# Design review: a minibinder for a TlpA family protein disulfide reductase

The target was a TlpA family protein disulfide reductase from Bacteroidaceae.

Target sequence: MGSLHFTVSLNDNTLVVASDLLGKVAVLVFFHTECPDCQKEFPVVQRLYDYYRDNSTVKIYCISREEPADEVAAYWQENGLTIPYSPQSGREVYNLFSERGIPRIYVSDKHLVVYSVYSDNPIATFEQLKSDVEYCLNGN

Starting binder sequence: MTEYEITLPDGWNASAKLTLDPERPAHNAGRFTSEDGSKELLIQLFENEDGQIEALVFLRTDDGESRTEDPDGPADTEAEVRAAVEEAIEELQ

Here is the predicted structure of the unmutated complex.
């Protein structure tokens, strides 16, 4: 079975290619800052990011569905978010994963195989995301 | 733990069992690979804020393309869960 494929550039200009995530547990969050459910989800993802900040095996990235860098940067600053993010001017990366709906969260295991997917009803909780990450870290 | 039987389309196994385990917060109800190995199907079941069951269906192909479908929901019965999941799988095919 094929693994995830994507390429994004983060807000610090770091390039992330899906194959770089081999051996890692990844949490990929697709969003738009004007989406109310995304606004409820961001604090959850920030808490998860803070929890795993010193664990180099866990990678957490926010990828806009279709929202340019200046708007995302303004929202991050206004709301005190520090999660690495990739602004996208179009939906090309989002459309590799989904046809509709945000927030959309994908948790992938150490083999780049999607373990779980979350949507907007209900949005993912910290406990759900942490449980998924721990499961993937332990090789289950 | 609740189990649901569904029918997969041609090119997959004829039937599959989905599991909703409330003691496992990871809501991975079932994962299936197509007979030729070119596709993977991940099905999740979870309880929403009103206590009803919702599903999320994820399809990935070996060329790296993926799609997610939110089945019509929410569902209160086993038959409704099965119908919603089977309909979403057909939409992704």
């Amino acid at each position: 079975m094929g693994s995830l494929h994507f390429t994004v550039s983060l807000n610090d200009n770091t390039l992330v290619v899906a194959s770089d995530l081999l051996g890692k547990v990844a949490v990929l969050v697709f969003f738009h800052t004007e989406c109310p459910d995304c606004q409820k989800e961001f604090p959850v993802v920030q808490r998860l990011y803070d929890y795993y900040r010193d664990n180099s095996t866990v990678k957490i990235y926010c990828i806009s569905r279709e929202e340019p860098a200046d708007e995302v940067a303004a929202y991050w600053q206004e709301n005190g978010l520090t999660i690495p993010y990739s602004p996208q001017s179009g939906r090309e990366v989002y459309n590799l994963f989904s046809e509709r709906g945000i927030p959309r969260i994908y948790v992938s295991d150490k083999h780049l195989v999607v373990y779980s997917v979350y949507s907007d009803n209900p949005i993912a909780t910290f406990e759900q995301l942490k449980s998924d990450v721990e499961y993937c870290l332990n090789g289950n | 733990m609740t189990e649901y039987e569904i029918t997969l389309p041609d090119g997959w196994n004829a039937s599959a069992k989905l599991t909703l385990d409330p003691e496992r917060p990871a809501h991975n109800a079932g994962r299936f690979t197509s007979e030729d190995g070119s596709k993977e199907l991940l099905i999740q079941l979870f309880e929403n804020e009103d206590g009803q069951i919702e599903a999320l269906v994820f399809l990935r192909t070996d060329d790296g393309e993926s799609r997610t479908e939110d089945p019509d929901g929410p569902a209160d019965t086993e038959a409704e869960v099965r119908a919603a999941v089977e309909e979403a799988i057909e939409e992704l095919q």

Every structure, and every verdict on how a change affected binding, was computed rather than measured.

## 1. D70Y

The starting design, the first template, could not be placed reliably on the target, so its loop residue Asp70 had no assignable partners. The binder with D70Y was predicted to bind less avidly, and the change was dropped. Its placement was also uncertain, leaving the result unexplained.

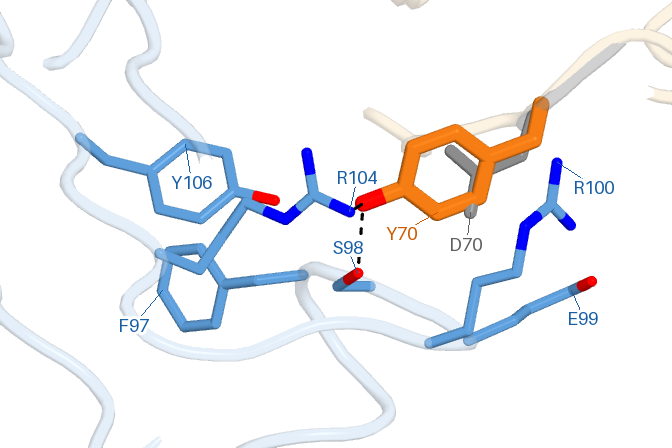
D70Y near target Arg100, Arg104 and Tyr106, with the old binder overlaid on the new pose, the old side chain gray, the new one orange and target residues blue. In every panel, a dashed line is a polar contact in that particular model; a bond that most other predictions lack is treated as absent in the text.

## 2. S66L

Binder Ser66, on strand 6, likewise had no known partners. With S66L applied, predicted binding went down, and the template stood. No dependable pose emerged to show why.

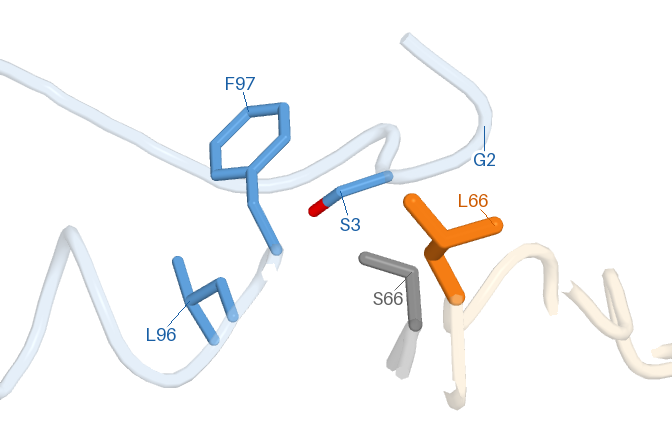
S66L near target Gly2, Ser3, Leu96 and Phe97.

## 3. E54Y and L56D

This candidate replaced Glu54 and Leu56 on binder strand 5, neither with established contacts. Modelled binding deteriorated, and both changes were discarded. The pose remained unresolved, and neither could be blamed alone.

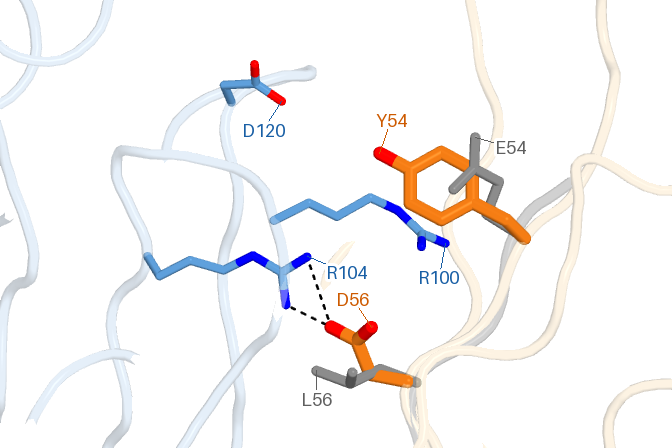
E54Y and L56D near target Arg100, Arg104 and Asp120, with the old binder overlaid on the new pose.

## 4. E54M

Binder Glu54, still without a defined partner, became methionine. With this change, the binder was expected to hold the target more tightly, and it became the template. A reliable pose appeared, with Met54 against target Asn121. Removing a charge while keeping a flexible side chain may have helped strand 5 settle.

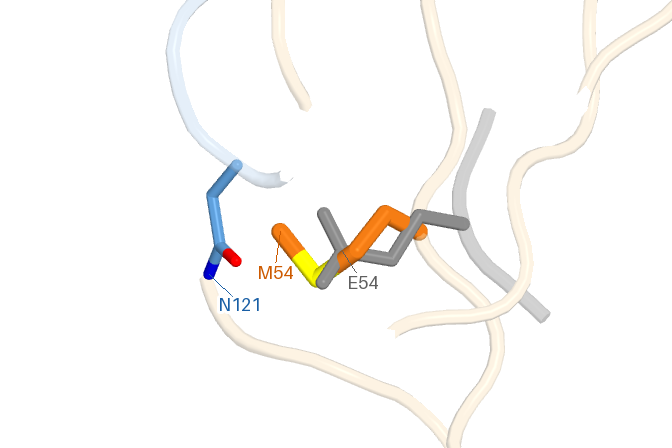
E54M beside target Asn121.

## 5. R31L, E40M and S66L

All the replaced binder residues hydrogen-bonded to target backbone: Arg31 (strand 3) at Val114 and Tyr115, Glu40 (strand 4) at Met1, and Ser66, through its own backbone, at Leu96. In the model, the changes left the binder far worse at binding, and they were rejected. The pose became uncertain again. Losing polar side-chain anchors was a plausible cause, though the changes could not be separated.

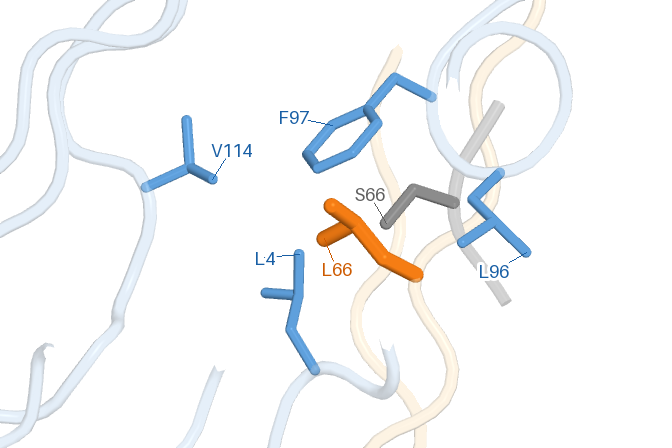
S66L near target Leu4, Leu96, Phe97 and Val114.

## 6. E69L

Glu69, on binder strand 6, formed a salt bridge with target Arg100. The E69L complex was predicted to be tighter, and the change was kept. Leu69 only grazed Arg100, and binder Asn28 and Arg31 lost hydrogen bonds to the backbone of target Tyr115, so the contacts did not explain the gain.

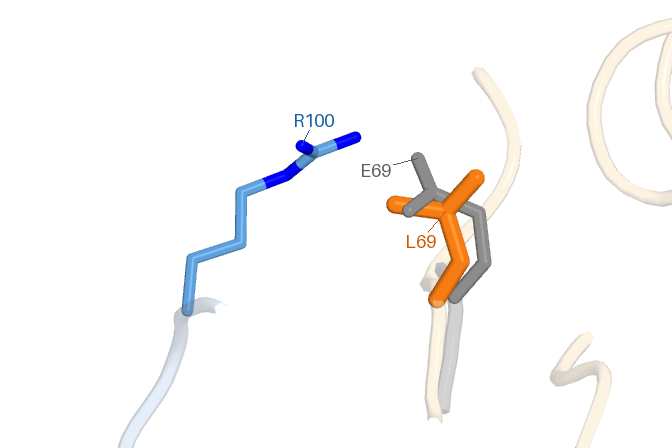
E69L beside target Arg100.

## 7. L56W

Binder Leu56 rested against the target strand at Val117, Tyr118 and Ser119. The binder with L56W was expected to bind far less avidly, so leucine stayed. The candidate could not be positioned reliably, suggesting that the bulky indole did not fit against this strand.

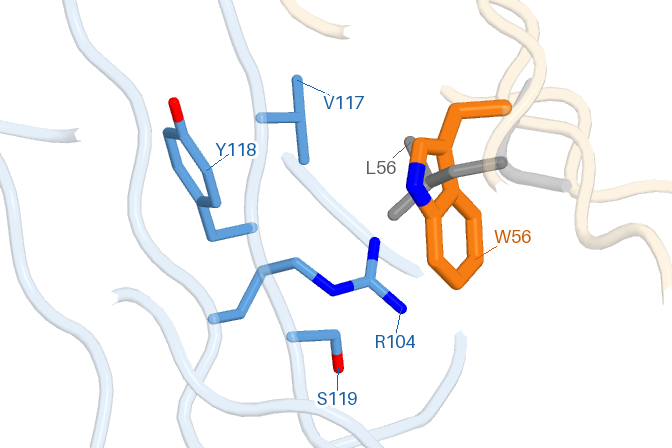
L56W near target Val117, Tyr118 and Ser119.

## 8. F46N and D62E

Phe46, on binder strand 4, lay against target Tyr118 and Pro122, while binder loop residue Asp62 brushed target Gly2. With both changes applied, computed binding went up, and both entered the template. Asn46 kept the Pro122 contact and hydrogen-bonded to target Gln128, and Glu62 paired backbone to backbone with Gly2. Binder Pro25 also reached Gln128, and binder Arg31 regained its bond to target Tyr115. The added hydrogen bonding probably helped, but neither change was tested alone.

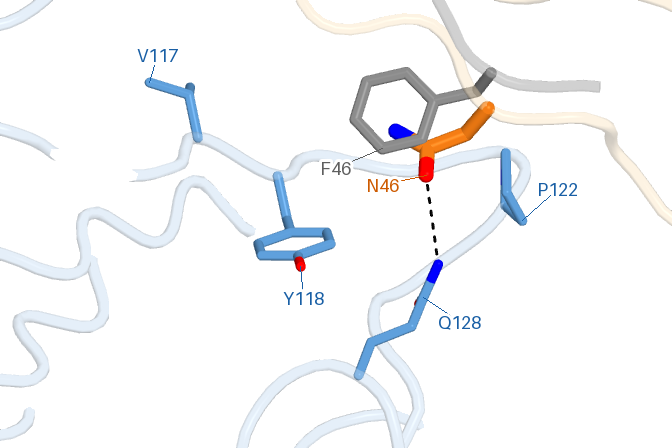
F46N among target Tyr118, Pro122 and Gln128.

## 9. R31Y

Binder Arg31 leaned on target Tyr115 and hydrogen-bonded to its backbone. Predicted binding deteriorated sharply with R31Y, and arginine was retained. Tyr31 found no lasting partner, and binder Phe58 lost target Val117. A rigid ring probably could not reproduce arginine's reach and hydrogen bonding.

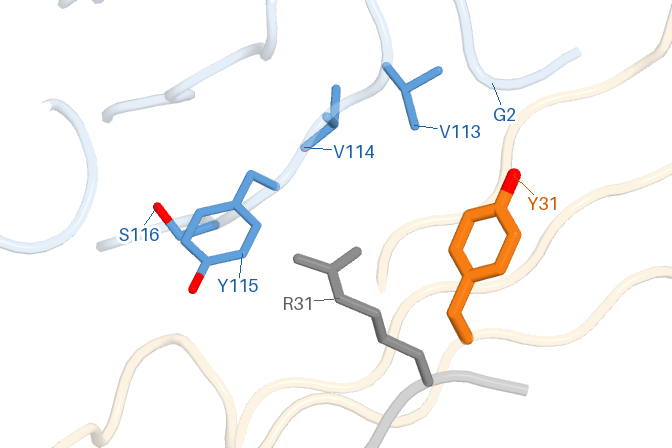
R31Y near target Val114, Tyr115 and Ser116.

## 10. A26V

Binder loop residue Ala26 touched target Ser131, and its backbone hydrogen-bonded to target Tyr115. With A26V in place, the modelled binder held the target more loosely, so the template stood. Val26 met target Tyr118, Gln128 and Asp132 instead, while binder Asn46 and Asn48 lost target Pro122 and Asn121, respectively. The branched side chain may have shifted the binder, outweighing contacts gained elsewhere.

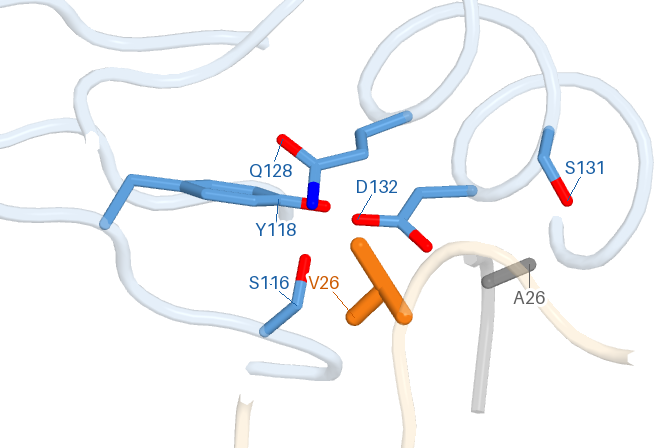
A26V among target Tyr118, Gln128, Ser131 and Asp132.

## 11. R60Q

Arg60, on binder strand 5, hydrogen-bonded to the backbone of target Gly2. In the model, R60Q left the binder far better at binding, and it was carried forward. Gln60 nestled against target Gly2, Val113 and Val114 and hydrogen-bonded to the target backbone at Ser3, Leu112 and Val114. Its amide, both donor and acceptor, seemed suited to bridging these segments. That apparently outweighed losses elsewhere, including the salt bridge from binder Arg67 to target Glu99.

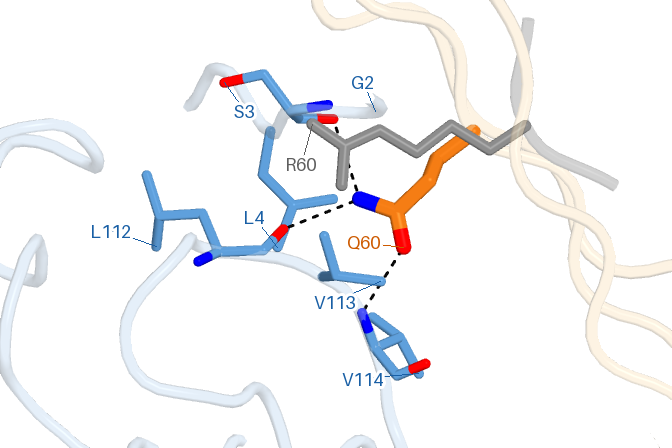
R60Q among target Gly2, Ser3, Leu112 and Val114.

## 12. G64L

Gly64, on binder strand 6, skimmed target Ser3, Leu4 and His5. The G64L complex was predicted to be much less tight, and the change was dropped. Leu64 contacted target Leu4 and Leu112 and paired with the Leu4 backbone, but binder Leu42 and Gln44 lost target Val117. The added bulk may have levered strand 4 away.

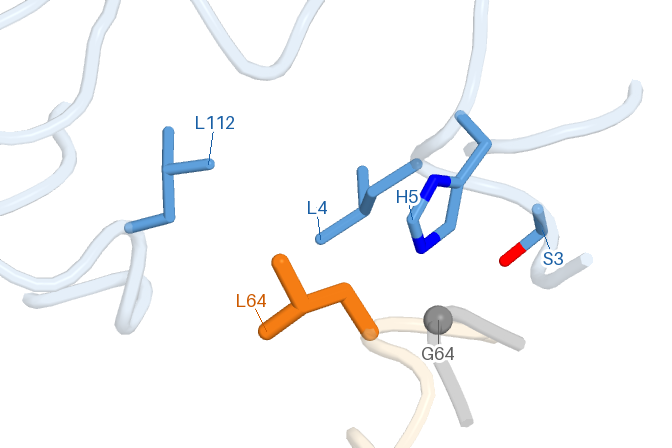
G64L near target Ser3, Leu4, His5 and Leu112.

## 13. Q60I and E62Q

Binder Gln60 bonded to the target backbone at Ser3, Leu112 and Val114, while binder Glu62 lightly touched the target's N-terminus. The binder with Q60I and E62Q was expected to bind far less avidly, and neither was kept. Ile60 contacted target Gly2 and Ser3 without hydrogen bonding, and Gln62 merely brushed Gly2. Losing the amide at position 60 was the likelier cause, although it was not isolated.

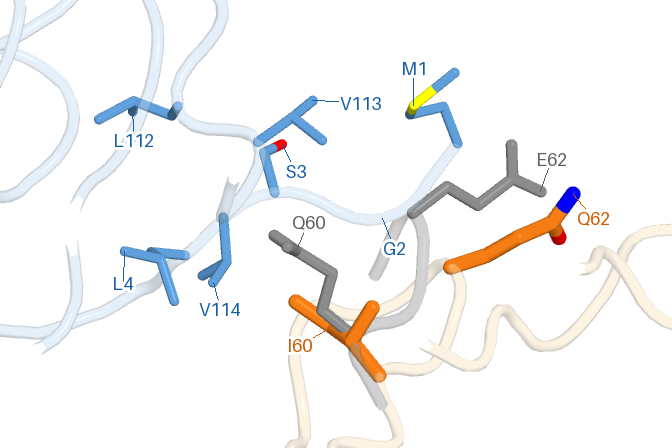
Q60I and E62Q near target Gly2, Ser3, Leu112 and Val114.

## 14. A26G, R31T and E65R

Binder Arg31 held target Tyr115, whereas binder Ala26 only grazed target Ser131 and Asp132, and Glu65, on binder strand 6, grazed target Ser3. With these changes applied, computed binding fell steeply, and the template stood. None of the new residues kept a stable contact, and binder Phe58 lost target Leu4 and Phe97. Removing Arg31 was a reasonable suspect given R31Y, but the other changes may have contributed.

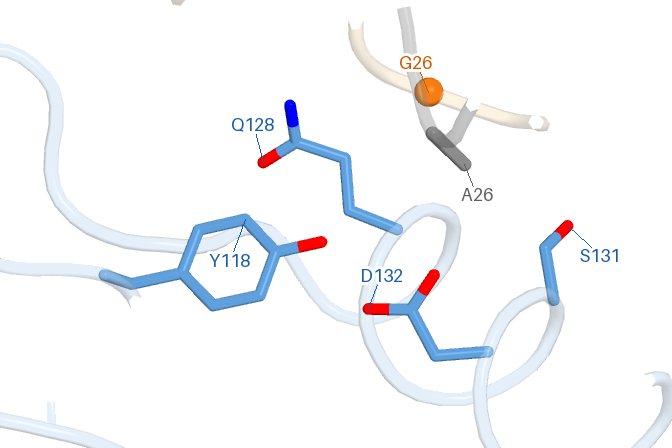
A26G near target Tyr118, Gln128, Ser131 and Asp132.

## 15. R31N, Q60L and T68A

Binder Arg31 and Gln60 anchored the target stretch from Leu112 to Tyr115. Thr68, on binder strand 6, hydrogen-bonded to target Tyr106 and the Phe97 backbone, and touched Ser98. Modelled binding deteriorated greatly, and the candidate was rejected. Asn31 scarcely reached target Val114 and Tyr115, Leu60 touched only target Ser3, and Ala68 retained only Ser98. The combined loss of hydrogen bonds probably accounted for the decline.

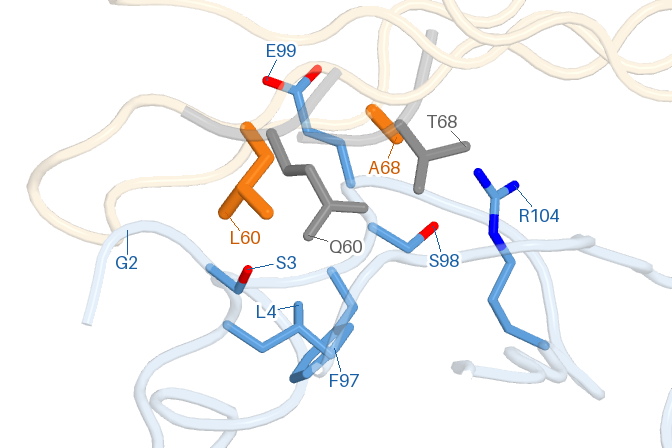
Q60L and T68A near target Gly2, Ser3, Phe97 and Ser98.

## 16. L42R

Leu42, on binder strand 4, covered target Tyr115, Ser116 and Val117. Once L42R was introduced, the binder was predicted to bind more loosely, so leucine stayed. Arg42 contacted Tyr115 and bonded to its backbone, while binder Arg31 lost those same interactions. The new arginine seemed to displace an existing anchor while giving up nonpolar contact with Val117.

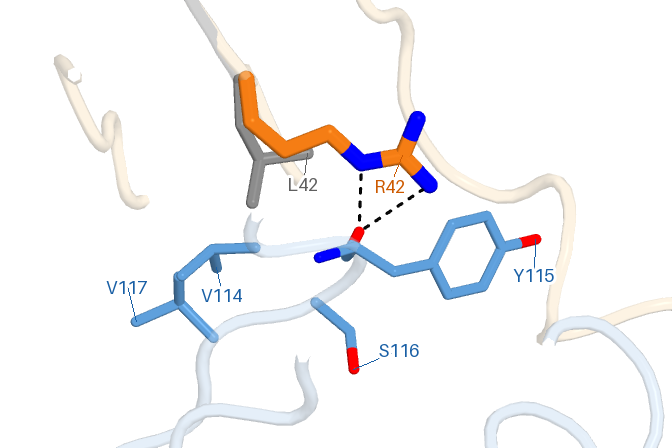
L42R beside target Tyr115, Ser116 and Val117.

## 17. A26G, N28P and S66V

In the binder loop, Ala26 skimmed target Ser131 and Asp132, and Asn28 had no stable partner. Binder Ser66 hydrogen-bonded to the backbone of target Leu96. The new complex was predicted to be tighter than the template's, and all the changes were kept. Pro28 settled against target Tyr115 and Val66 against target Phe97, while Gly26 made only glancing contacts. Binder Pro25 gained target Glu127 and Ser131, and binder His27 gained Tyr115. A reshaped loop and nonpolar contact with aromatic rings may both have helped, but no single change could be credited.

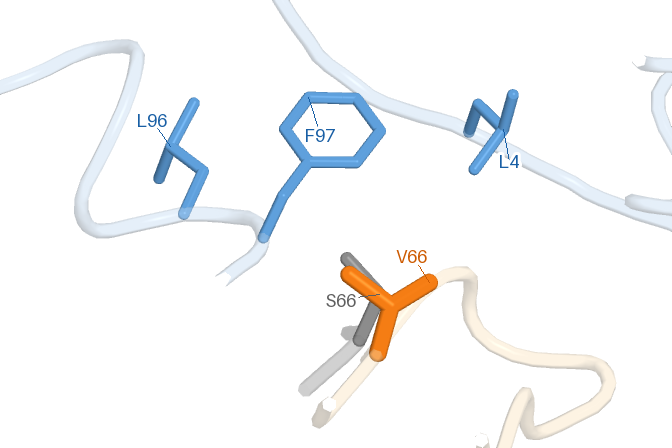
S66V near target Leu4, Leu96 and Phe97.

## The resulting design and what the target favored

Candidate 17 was the best design overall, with a confidently modelled interface and far better predicted binding than the start. It carried A26G, N28P, F46N, E54M, R60Q, D62E, S66V and E69L.

Final binder sequence: MTEYEITLPDGWNASAKLTLDPERPGHPAGRFTSEDGSKELLIQLNENEDGQIMALVFLQTEDGEVRTLDPDGPADTEAEVRAAVEEAIEELQ

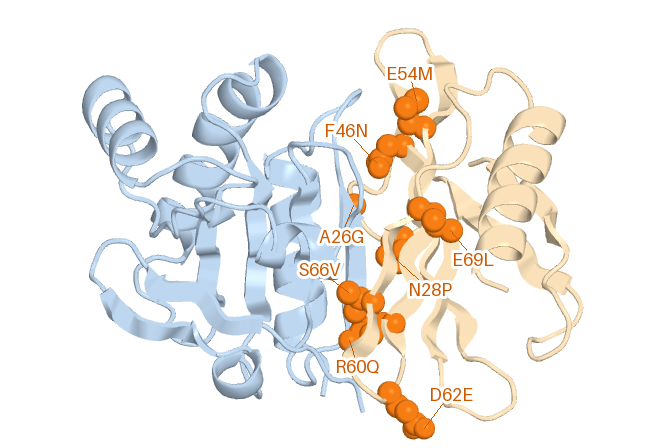
The whole final complex, with the target pale blue, the binder pale orange and side chains differing from the start as orange spheres.

The predictions favored a nonpolar center, with binder Leu42, Leu56 and Phe58 covering target Val114 to Tyr118, flanked by side chains that hydrogen-bonded to target backbone. Glutamine at binder position 60 and arginine at 31 were the best supported of these anchors. Single changes also favored methionine at 54 and leucine at 69 over glutamate.

Other preferences rested on combined changes or the final structure. These included a compact binder loop with Pro25, His27 and Pro28 against target Tyr115 and the nearby helix, amides at binder positions 44, 46 and 48, and valine at 66, where leucine had fared worse in the starting design. Binder Thr68 supplied a hydroxyl near target Phe97 and Tyr106. Binder Arg67 paired with target Glu99, and binder Asp70 with target Arg100 and Arg104.

The predictions argued against added bulk at binder positions 26, 56 and 64, arginine at 42, and replacing Arg31 or Gln60. New local contacts did not by themselves signal better predicted binding, since they could cost contacts elsewhere along the binder's sheet.